# Designing a Minibinder Against a Bacillus SMI1/KNR4 Family Protein

The target is an SMI1/KNR4 family protein from Bacillus, possibly one domain of it.

Target sequence: MTVFIEKTLEGLKELLDERGQMKILGKEGTLNEVECQFFARATDQEITEFEKKLNVTLPEDYRVFLKTHNGARIYDVMIYGSNVGGGLHILSLKEIYESMQTIALLKPTFIPVAHLLDGCYLLIDKTKASTDPNYLWLLNQTEYEFLNLNFELFVDRYIVSQGANFWKWNLYSAENYYRTN

Starting binder, 71 residues: GEEEKEEKMEILNNWFERAERFLEEKKYGDLKNLLIIIYLSLKKFAKYFDEEEKEKFEKRFKKVFEKFKKQ

Here is the predicted structure of the unmutated complex.
């Protein structure tokens, strides 16, 4: 099966203005200004060294993403002209190493590859990475959730939904978190 | 309705109090996340408030956000 992540990214980039910004519709029809950033590709050597260090064969769709961009930020929120984050932060290889050092009690079978609002991480399951197209998990605080997705499908759905939490993300879930803290 | 407005008002006031505490305690990561939520929610909840109420929330938000930006 042909990997489609590059087509997804091309489609998104066509919607951005010259500053990497666009407007997206929020859940109740409000327009929000967002910014996307795409970083330079990883070299084959960087990817190979990463695989050796982590003793993993990365899934093909994610490897293709890295060969296109070593990290990206998708739909970061703009407030009064300032990028405040809050979108999908696809981690560079360096940021993955850093995250593995800072995420408390991260199970050694998981590789964090993206960060979302409130310490939520998208994880590759190393035990599935070479044998199962459905290798993604979500870490929310201390709770792991199997997503039954691969990286390119997750990114595509996130982009098409314009940043909606197509599984459980909504403002009320974040609202409940901050209400109890 | 009136009940829905009161609920949204309570939610926003609690979030603003918490954001202001995060600012005072210099918890800027938590503050950033909460400010994004407040900003998006003010747009979503606008239909429940009159213009005076919206202005008060906007002024309160700007005050906290400007202090956050200086960090």
């Amino acid at each position: 099966m042909t990997v489609f992540i590059e087509k997804t990214l091309e489609g998104l980039k066509e919607l951005l203005d010259e500053r990497g910004q666009m407007k997206i519709l929020g859940k109740e029809g409000t327009l929000n200004e967002v910014e996307c950033q795409f970083f330079a590709r990883a070299t084959d050597q960087e990817i190979t060294e990463f695989e050796k260090k982590l003793n993993v064969t990365l899934p093909e769709d994610y490897r293709v993403f890295l060969k296109t961009h070593n990290g990206a930020r998708i739909y970061d929120v703009m407030i009064y002209g300032s990028n405040v984050g809050g979108g999908l932060h696809i981690l560079s290889l360096k940021e993955i190493y850093e995250s593995m050092q800072t995420i408390a009690l991260l199970k050694p079978t998981f590789i964090p590859v993206a960060h979302l609002l409130d310490g939520c991480y998208l994880l590759i399951d190393k035990t599935k990475a070479s044998t199962d197209p459905n290798y993604l998990w979500l870490l929310n605080q201390t709770e792991y959730e199997f997503l039954n997705l691969n990286f390119e499908l997750f990114v595509d759905r996130y982009i098409v939904s314009q940043g909606a939490n197509f599984w459980k993300w909504n403002l009320y879930s974040a609202e409940n978190y901050y209400r109890t803290n | 309705g009136e009940e829905e407005k009161e609920e949204k008002m309570e939610i926003l006031n609690n979030w603003f109090e918490r954001a202001e505490r995060f600012l005072e305690e210099k918890k800027y990561g938590d503050l950033k996340n909460l400010l994004i939520i407040i900003y998006l929610s003010l747009k979503k909840f606008a239909k429940y408030f009159d213009e005076e109420e919206k202005e008060k929330f906007e002024k309160r938000f700007k005050k906290v956000f400007e202090k956050f930006k200086k960090q």

Every structure and every binding effect described here is calculated; nothing has been measured.

## 1. Isoleucine 36 to histidine

Problem: Ile36 sits on the binder's second helix, where it packs against the target's Val77 and Val84. The candidate carries one mutation, isoleucine 36 to histidine. How does binding respond?

Solution: The mutation is predicted to diminish binding strongly, so the starting design stays the best design so far. The new model is too uncertain to show where His36 lies. A likely reason is that a polar ring replaces a greasy side chain between two valines.

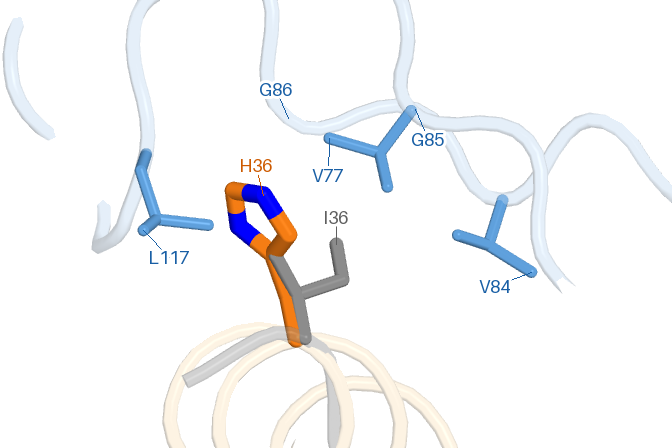
Isoleucine 36 to histidine, laid onto the earlier design's pose, with the old side chain gray, the new one orange and the target's Val77, Val84, Gly85, Gly86 and Leu117 blue. Only one of the repeated predictions is pictured each time, with dashes for its possible hydrogen bonds; only those that persist from model to model count as bonds in the text.

## 2. Lysine 32 to tyrosine, asparagine 33 to histidine

Problem: Both residues are on the binder's second helix. Lys32 packs on the target's Val84; Asn33 packs on the target's Leu117 and hydrogen-bonds to its Asp118. The candidate changes them together, lysine 32 to tyrosine and asparagine 33 to histidine. Is the pair an improvement?

Solution: The pair is predicted to diminish binding, and the starting design is kept. Neither new side chain can be placed with confidence. Two bulkier rings may crowd this spot, but the test cannot say which mutation does the harm.

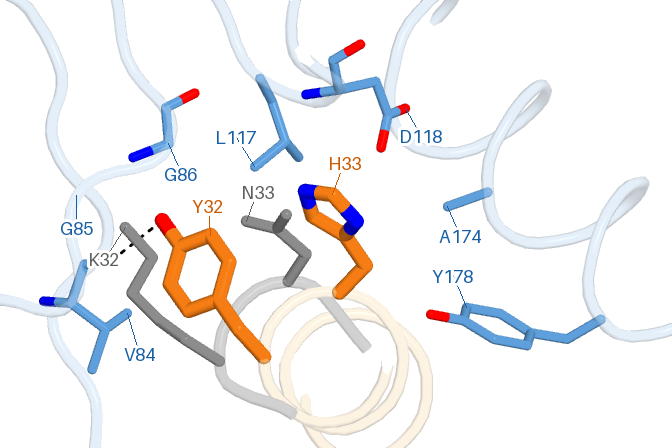
Lysine 32 to tyrosine and asparagine 33 to histidine, with the target's Val84, Gly85, Gly86, Leu117, Asp118, Ala174 and Tyr178.

## 3. Isoleucine 37 to histidine

Problem: Ile37, next to Ile36 on the second helix, packs on the target's Ala174. The candidate makes the mutation isoleucine 37 to histidine. What does a polar ring do here?

Solution: It is predicted to boost binding, and this candidate becomes the best design so far. The binder shifts on the target: His37 now packs on the target's Leu117 and hydrogen-bonds to its Asp118, while the binder's Ile36 also reaches Leu117. Histidine probably helps because it offers both a ring for the leucine and a polar group for the aspartate.

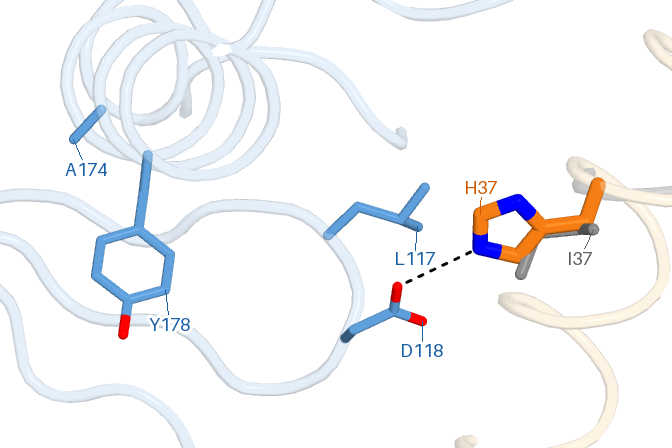
Isoleucine 37 to histidine, with the target's Leu117, Asp118, Ala174 and Tyr178.

## 4. Histidine 37 to alanine, phenylalanine 65 to isoleucine

Problem: His37 holds the target's Leu117 and Asp118. Phe65, on the binder's third helix, packs on the target's Ile79, Tyr80 and Val84. The candidate combines histidine 37 to alanine with phenylalanine 65 to isoleucine. What follows?

Solution: A large loss: the pair is predicted to diminish binding strongly, and the best design so far stands. No trustworthy placement emerges for either new residue. Alanine cannot form histidine's side-chain hydrogen bond, and isoleucine has no aromatic ring; either loss could contribute, and the two are not separated.

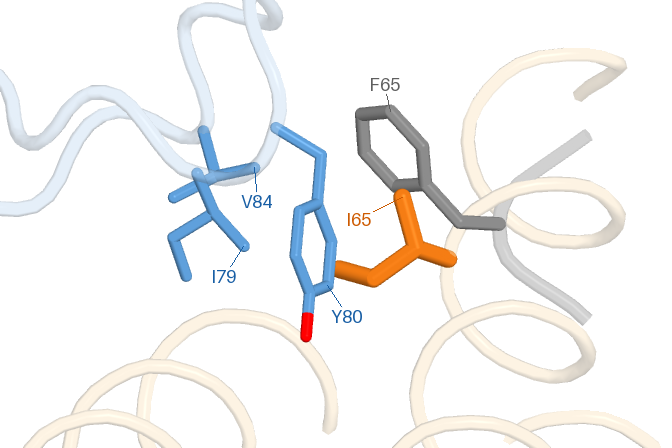
Phenylalanine 65 to isoleucine, with the target's Ile79, Tyr80 and Val84.

## 5. Lysine 47 to asparagine

Problem: Lys47 lies toward the end of the second helix, making only slight contact with the target's Glu28 in the current model. The candidate makes the mutation lysine 47 to asparagine. Does the lost charge matter?

Solution: Binding is predicted to stay about the same, so the mutation is not carried forward. Asn47 makes no lasting contact with the target. The pose shifts, and elsewhere the binder's Trp15 packs on the target's Glu175 and Tyr178, with the binder's Leu34 also on Tyr178. Since Lys47 contributed little contact in this model, little may have been lost.

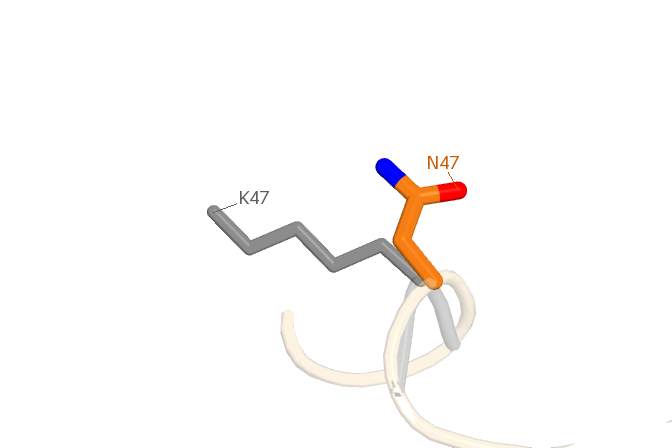
Lysine 47 to asparagine, with the old binder laid onto the new pose and no target residue close enough to be drawn.

## 6. Lysine 62 to alanine, phenylalanine 65 to asparagine

Problem: On the third helix, Lys62 packs on the target's Tyr80, and Phe65 packs on the target's Ile79, Tyr80 and Val84. The candidate trims one and makes the other polar: lysine 62 to alanine, phenylalanine 65 to asparagine. How does it fare?

Solution: The pair is predicted to diminish binding by a wide margin; the best design so far is unchanged. The model gives no reliable position for either new side chain. Small, polar asparagine is a poor stand-in for a ring among nonpolar neighbors, though the share due to Lys62 remains unknown.

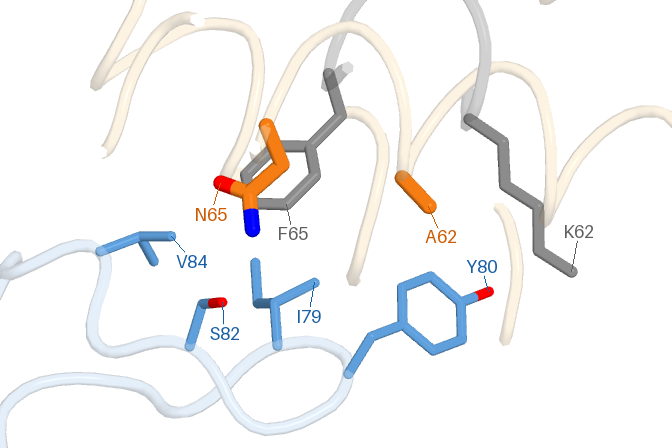
Lysine 62 to alanine and phenylalanine 65 to asparagine, with the target's Ile79, Tyr80, Ser82 and Val84.

## 7. Asparagine 33 to aspartate, glutamate 58 to tryptophan

Problem: Asn33 now packs on the target's Leu117. Glu58, on the third helix, only grazes the target's Tyr80. The candidate joins asparagine 33 to aspartate with glutamate 58 to tryptophan. What should a negative charge near the target's Asp118 do?

Solution: Together the mutations are predicted to boost binding greatly, and both are carried forward. Asp33 keeps its packing on Leu117 and its side chain hydrogen-bonds to the backbone of Asp118, despite the like charges nearby. That bond may outweigh the repulsion. Trp58 still only grazes Tyr80, so contacts do not reveal its share, and no candidate isolates it.

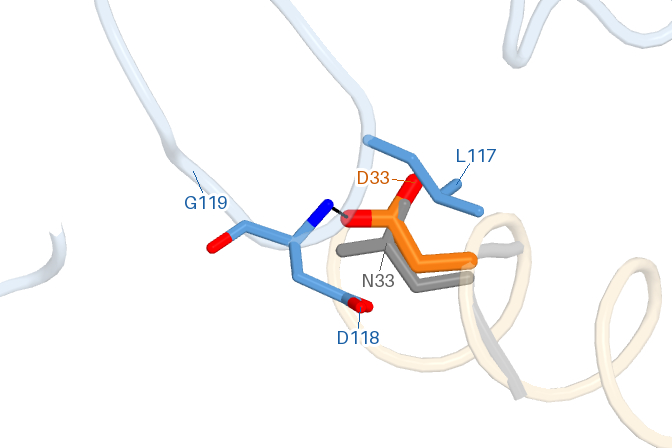
Asparagine 33 to aspartate, with the target's Leu117, Asp118 and Gly119.

## 8. Serine 41 to aspartate

Problem: Ser41 is on the second helix but has no lasting contact with the target. The candidate makes the mutation serine 41 to aspartate. Does it register?

Solution: Hardly: binding is predicted to be about the same, and serine is kept. Asp41 makes no steady contact either, which fits the flat result.

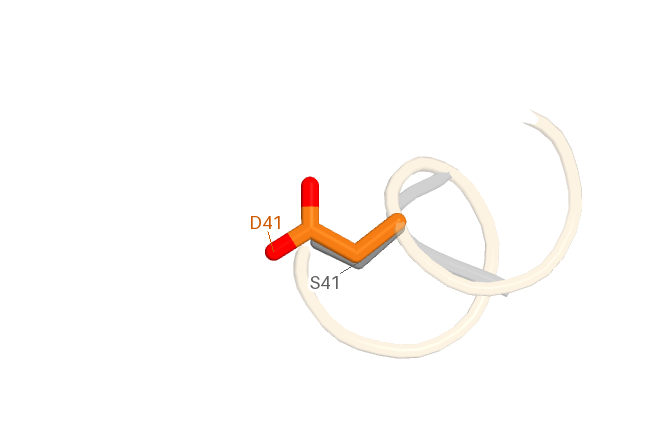
Serine 41 to aspartate, with no target residue close enough to be drawn.

## 9. Lysine 47 to glutamate, phenylalanine 61 to asparagine

Problem: In the current model Lys47 forms a salt bridge with the target's Glu28. Phe61, on the third helix, packs on the target's Ile79 and Tyr80. The candidate makes lysine 47 to glutamate and phenylalanine 61 to asparagine. What is the combined effect?

Solution: The combination is predicted to diminish binding strongly, and is set aside. Glu47 has no steady contact, while Asn61 hydrogen-bonds to Tyr80. The binder's Lys43 gains packing on the target's Thr30, and its Phe65 on Ser82. These gains do not compensate, perhaps because a salt bridge and an aromatic ring are both gone.

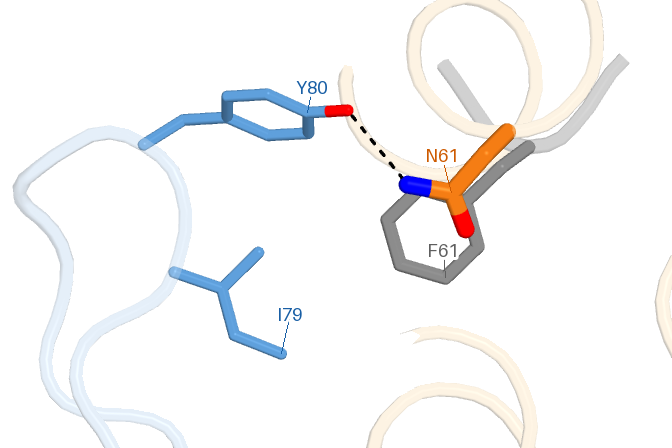
Phenylalanine 61 to asparagine, with the target's Ile79 and Tyr80.

## 10. Lysine 32 to arginine

Problem: Lys32 packs on the target's Val84. The candidate swaps one positive residue for another, lysine 32 to arginine. Is there a difference?

Solution: Very little: predicted binding is about the same, and lysine remains. Arg32 also packs on Val84, and the binder's Lys43 adds packing on the target's Thr30. Similar long, charged side chains plausibly do the same job.

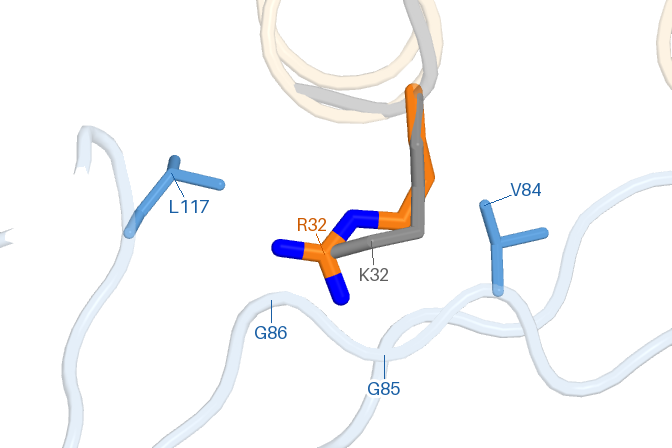
Lysine 32 to arginine, with the target's Val84, Gly85, Gly86 and Leu117.

## 11. Histidine 37 to asparagine, phenylalanine 61 to tryptophan

Problem: His37 packs on the target's Leu117 and Asp118 and hydrogen-bonds to Asp118; Phe61 packs on the target's Ile79 and Tyr80. The candidate pairs histidine 37 to asparagine with phenylalanine 61 to tryptophan. Can these substitutes serve?

Solution: Not as a pair: they are predicted to diminish binding strongly, and the best design so far stays. Asn37 keeps the hydrogen bond but not the packing, and Trp61 touches only Ile79. The pose shifts, costing the binder's Lys32 its packing on Val84 and its Lys69 a hydrogen bond to the target's Ser82. Asparagine's smaller size and tryptophan's larger one may both matter.

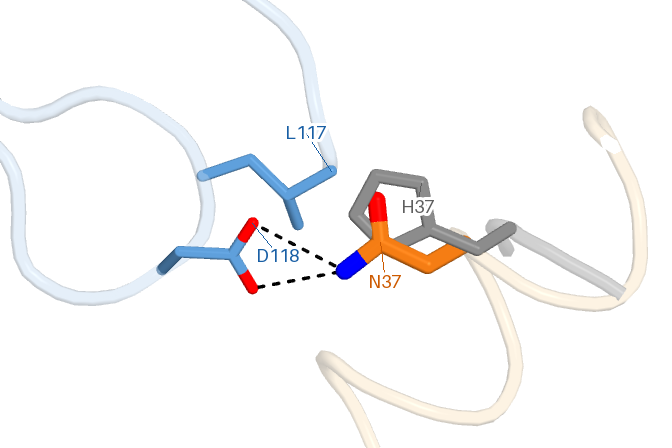
Histidine 37 to asparagine, with the target's Leu117 and Asp118.

## 12. Leucine 40 to glutamine, phenylalanine 65 to leucine

Problem: Leu40, on the second helix, lightly touches the target's Asn32. Phe65 packs on the target's Ile79, Tyr80 and Val84. The candidate combines leucine 40 to glutamine with phenylalanine 65 to leucine. What happens?

Solution: The pair is predicted to diminish binding strongly and is not kept. Gln40 hydrogen-bonds to the backbone of the target's Leu31, but Leu65 loses Tyr80. In the shifted pose, the binder's Tyr28 packs on Leu117 and Asp118 and bonds to Asp118 through its own backbone, while Lys32 and Asp33 lose their contacts. The missing aromatic ring is one possible cause.

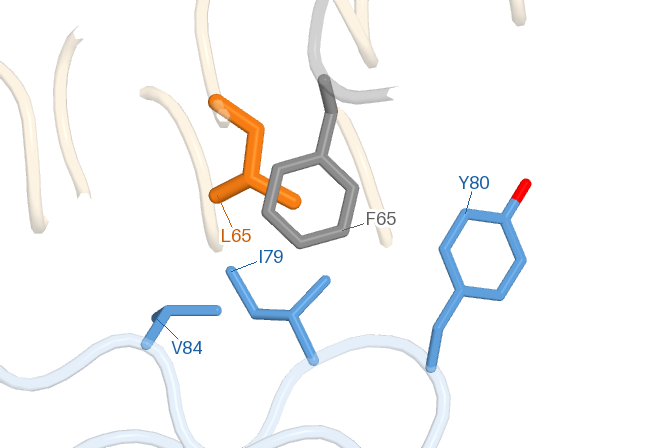
Phenylalanine 65 to leucine, with the target's Ile79, Tyr80 and Val84.

## 13. Histidine 37 to leucine

Problem: His37 again packs on the target's Leu117 and Asp118 and hydrogen-bonds to Asp118. The candidate has the single mutation histidine 37 to leucine. Is a greasy side chain enough?

Solution: No; it is predicted to diminish binding strongly, and histidine stays. The pose shifts and Leu37 has no steady contact with the target. Leucine's side chain cannot hydrogen-bond to Asp118, which likely explains part of the loss.

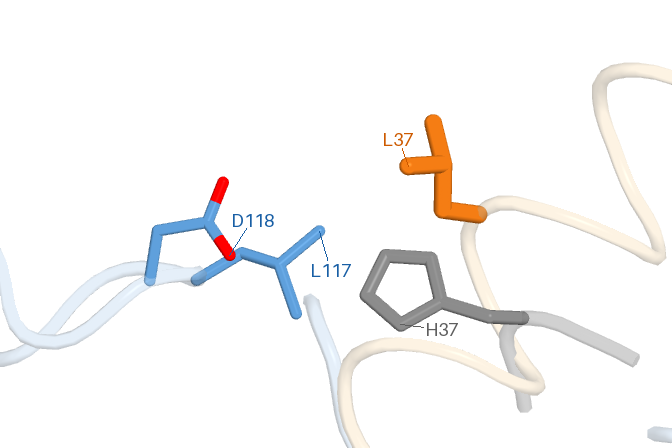
Histidine 37 to leucine, with the target's Leu117 and Asp118.

## 14. Phenylalanine 61 to isoleucine

Problem: Phe61 packs on the target's Ile79 and Tyr80. The candidate makes only the mutation phenylalanine 61 to isoleucine. Can another nonpolar residue replace it?

Solution: This too is predicted to diminish binding strongly, so phenylalanine remains. Ile61 merely brushes Tyr80. Being smaller and lacking a ring, it probably fills the space less well.

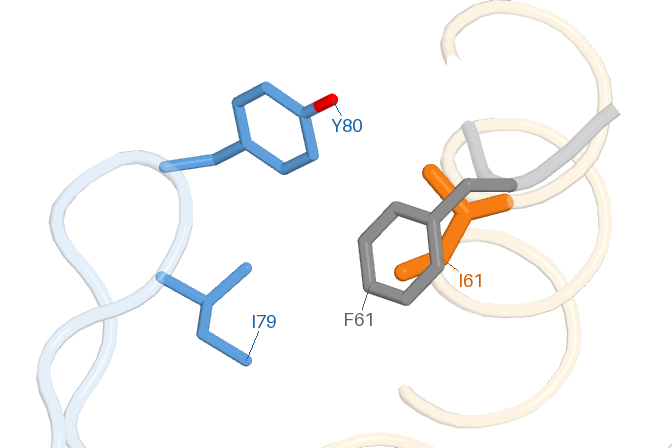
Phenylalanine 61 to isoleucine, with the target's Ile79 and Tyr80.

## 15. Lysine 44 to alanine

Problem: Lys44, on the second helix, packs on the target's Glu28. The candidate makes the mutation lysine 44 to alanine. What is the result of giving up that positive charge?

Solution: The mutation is predicted to boost binding, and it is carried forward. Ala44 packs on the target's Lys27 and Glu28; the binder's Ile36 regains Val77, and its Leu40 packs on Asn32. Removing a positive charge near Lys27 may help, though the contacts do not settle it.

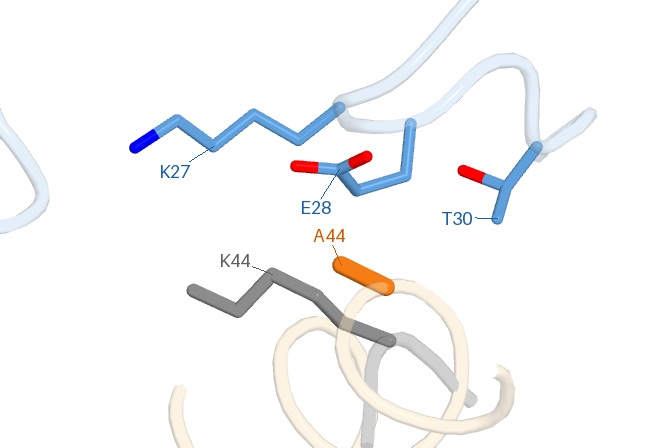
Lysine 44 to alanine, with the target's Lys27, Glu28 and Thr30.

## The best design overall

The last candidate is the best overall, predicted to bind far better than the start. It carries histidine 37, aspartate 33, tryptophan 58 and alanine 44.

Final binder: GEEEKEEKMEILNNWFERAERFLEEKKYGDLKDLLIHIYLSLKAFAKYFDEEEKEKFWKRFKKVFEKFKKQ

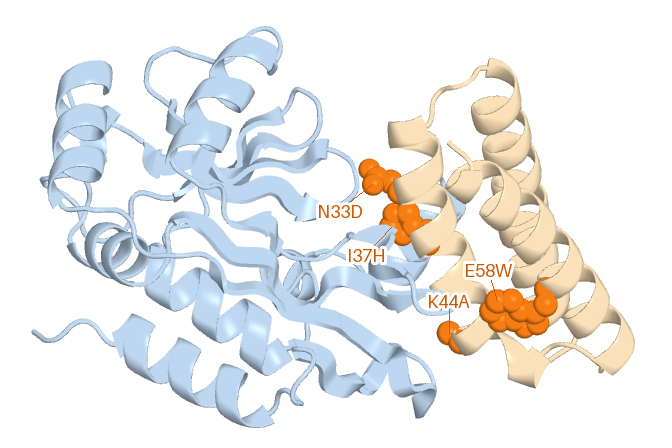
The whole final complex, with the target pale blue, the binder pale orange and the side chains that differ from the start as orange spheres.

## What this target wants from a binder

The predictions favor a nonpolar residue at binder position 36, against the target's Val77, Val84 and Leu117; histidine there looks costly. At 37 they favor histidine, which both packs on Leu117 and hydrogen-bonds to Asp118. Isoleucine and leucine fare worse alone, and alanine and asparagine fail in combinations.

On the third helix, keep phenylalanine at 61, against Ile79 and Tyr80: isoleucine fails alone, asparagine and tryptophan in pairs. Phenylalanine also looks best at 65, but every replacement there came with another mutation, so that lesson is less certain.

Aspartate at 33 suits the backbone of Asp118, though its gain arrived together with tryptophan 58. At 32, lysine and arginine serve equally; tyrosine was tried only in a losing pair. Small alanine is favored at 44, beside Lys27 and Glu28. Lysine at 47 can pair with Glu28, yet asparagine costs little, and glutamate was tested only alongside the loss of Phe61. Position 41, out of contact, tolerates change.

Above all, avoid giving up the rings on the third helix or the histidine that meets Asp118.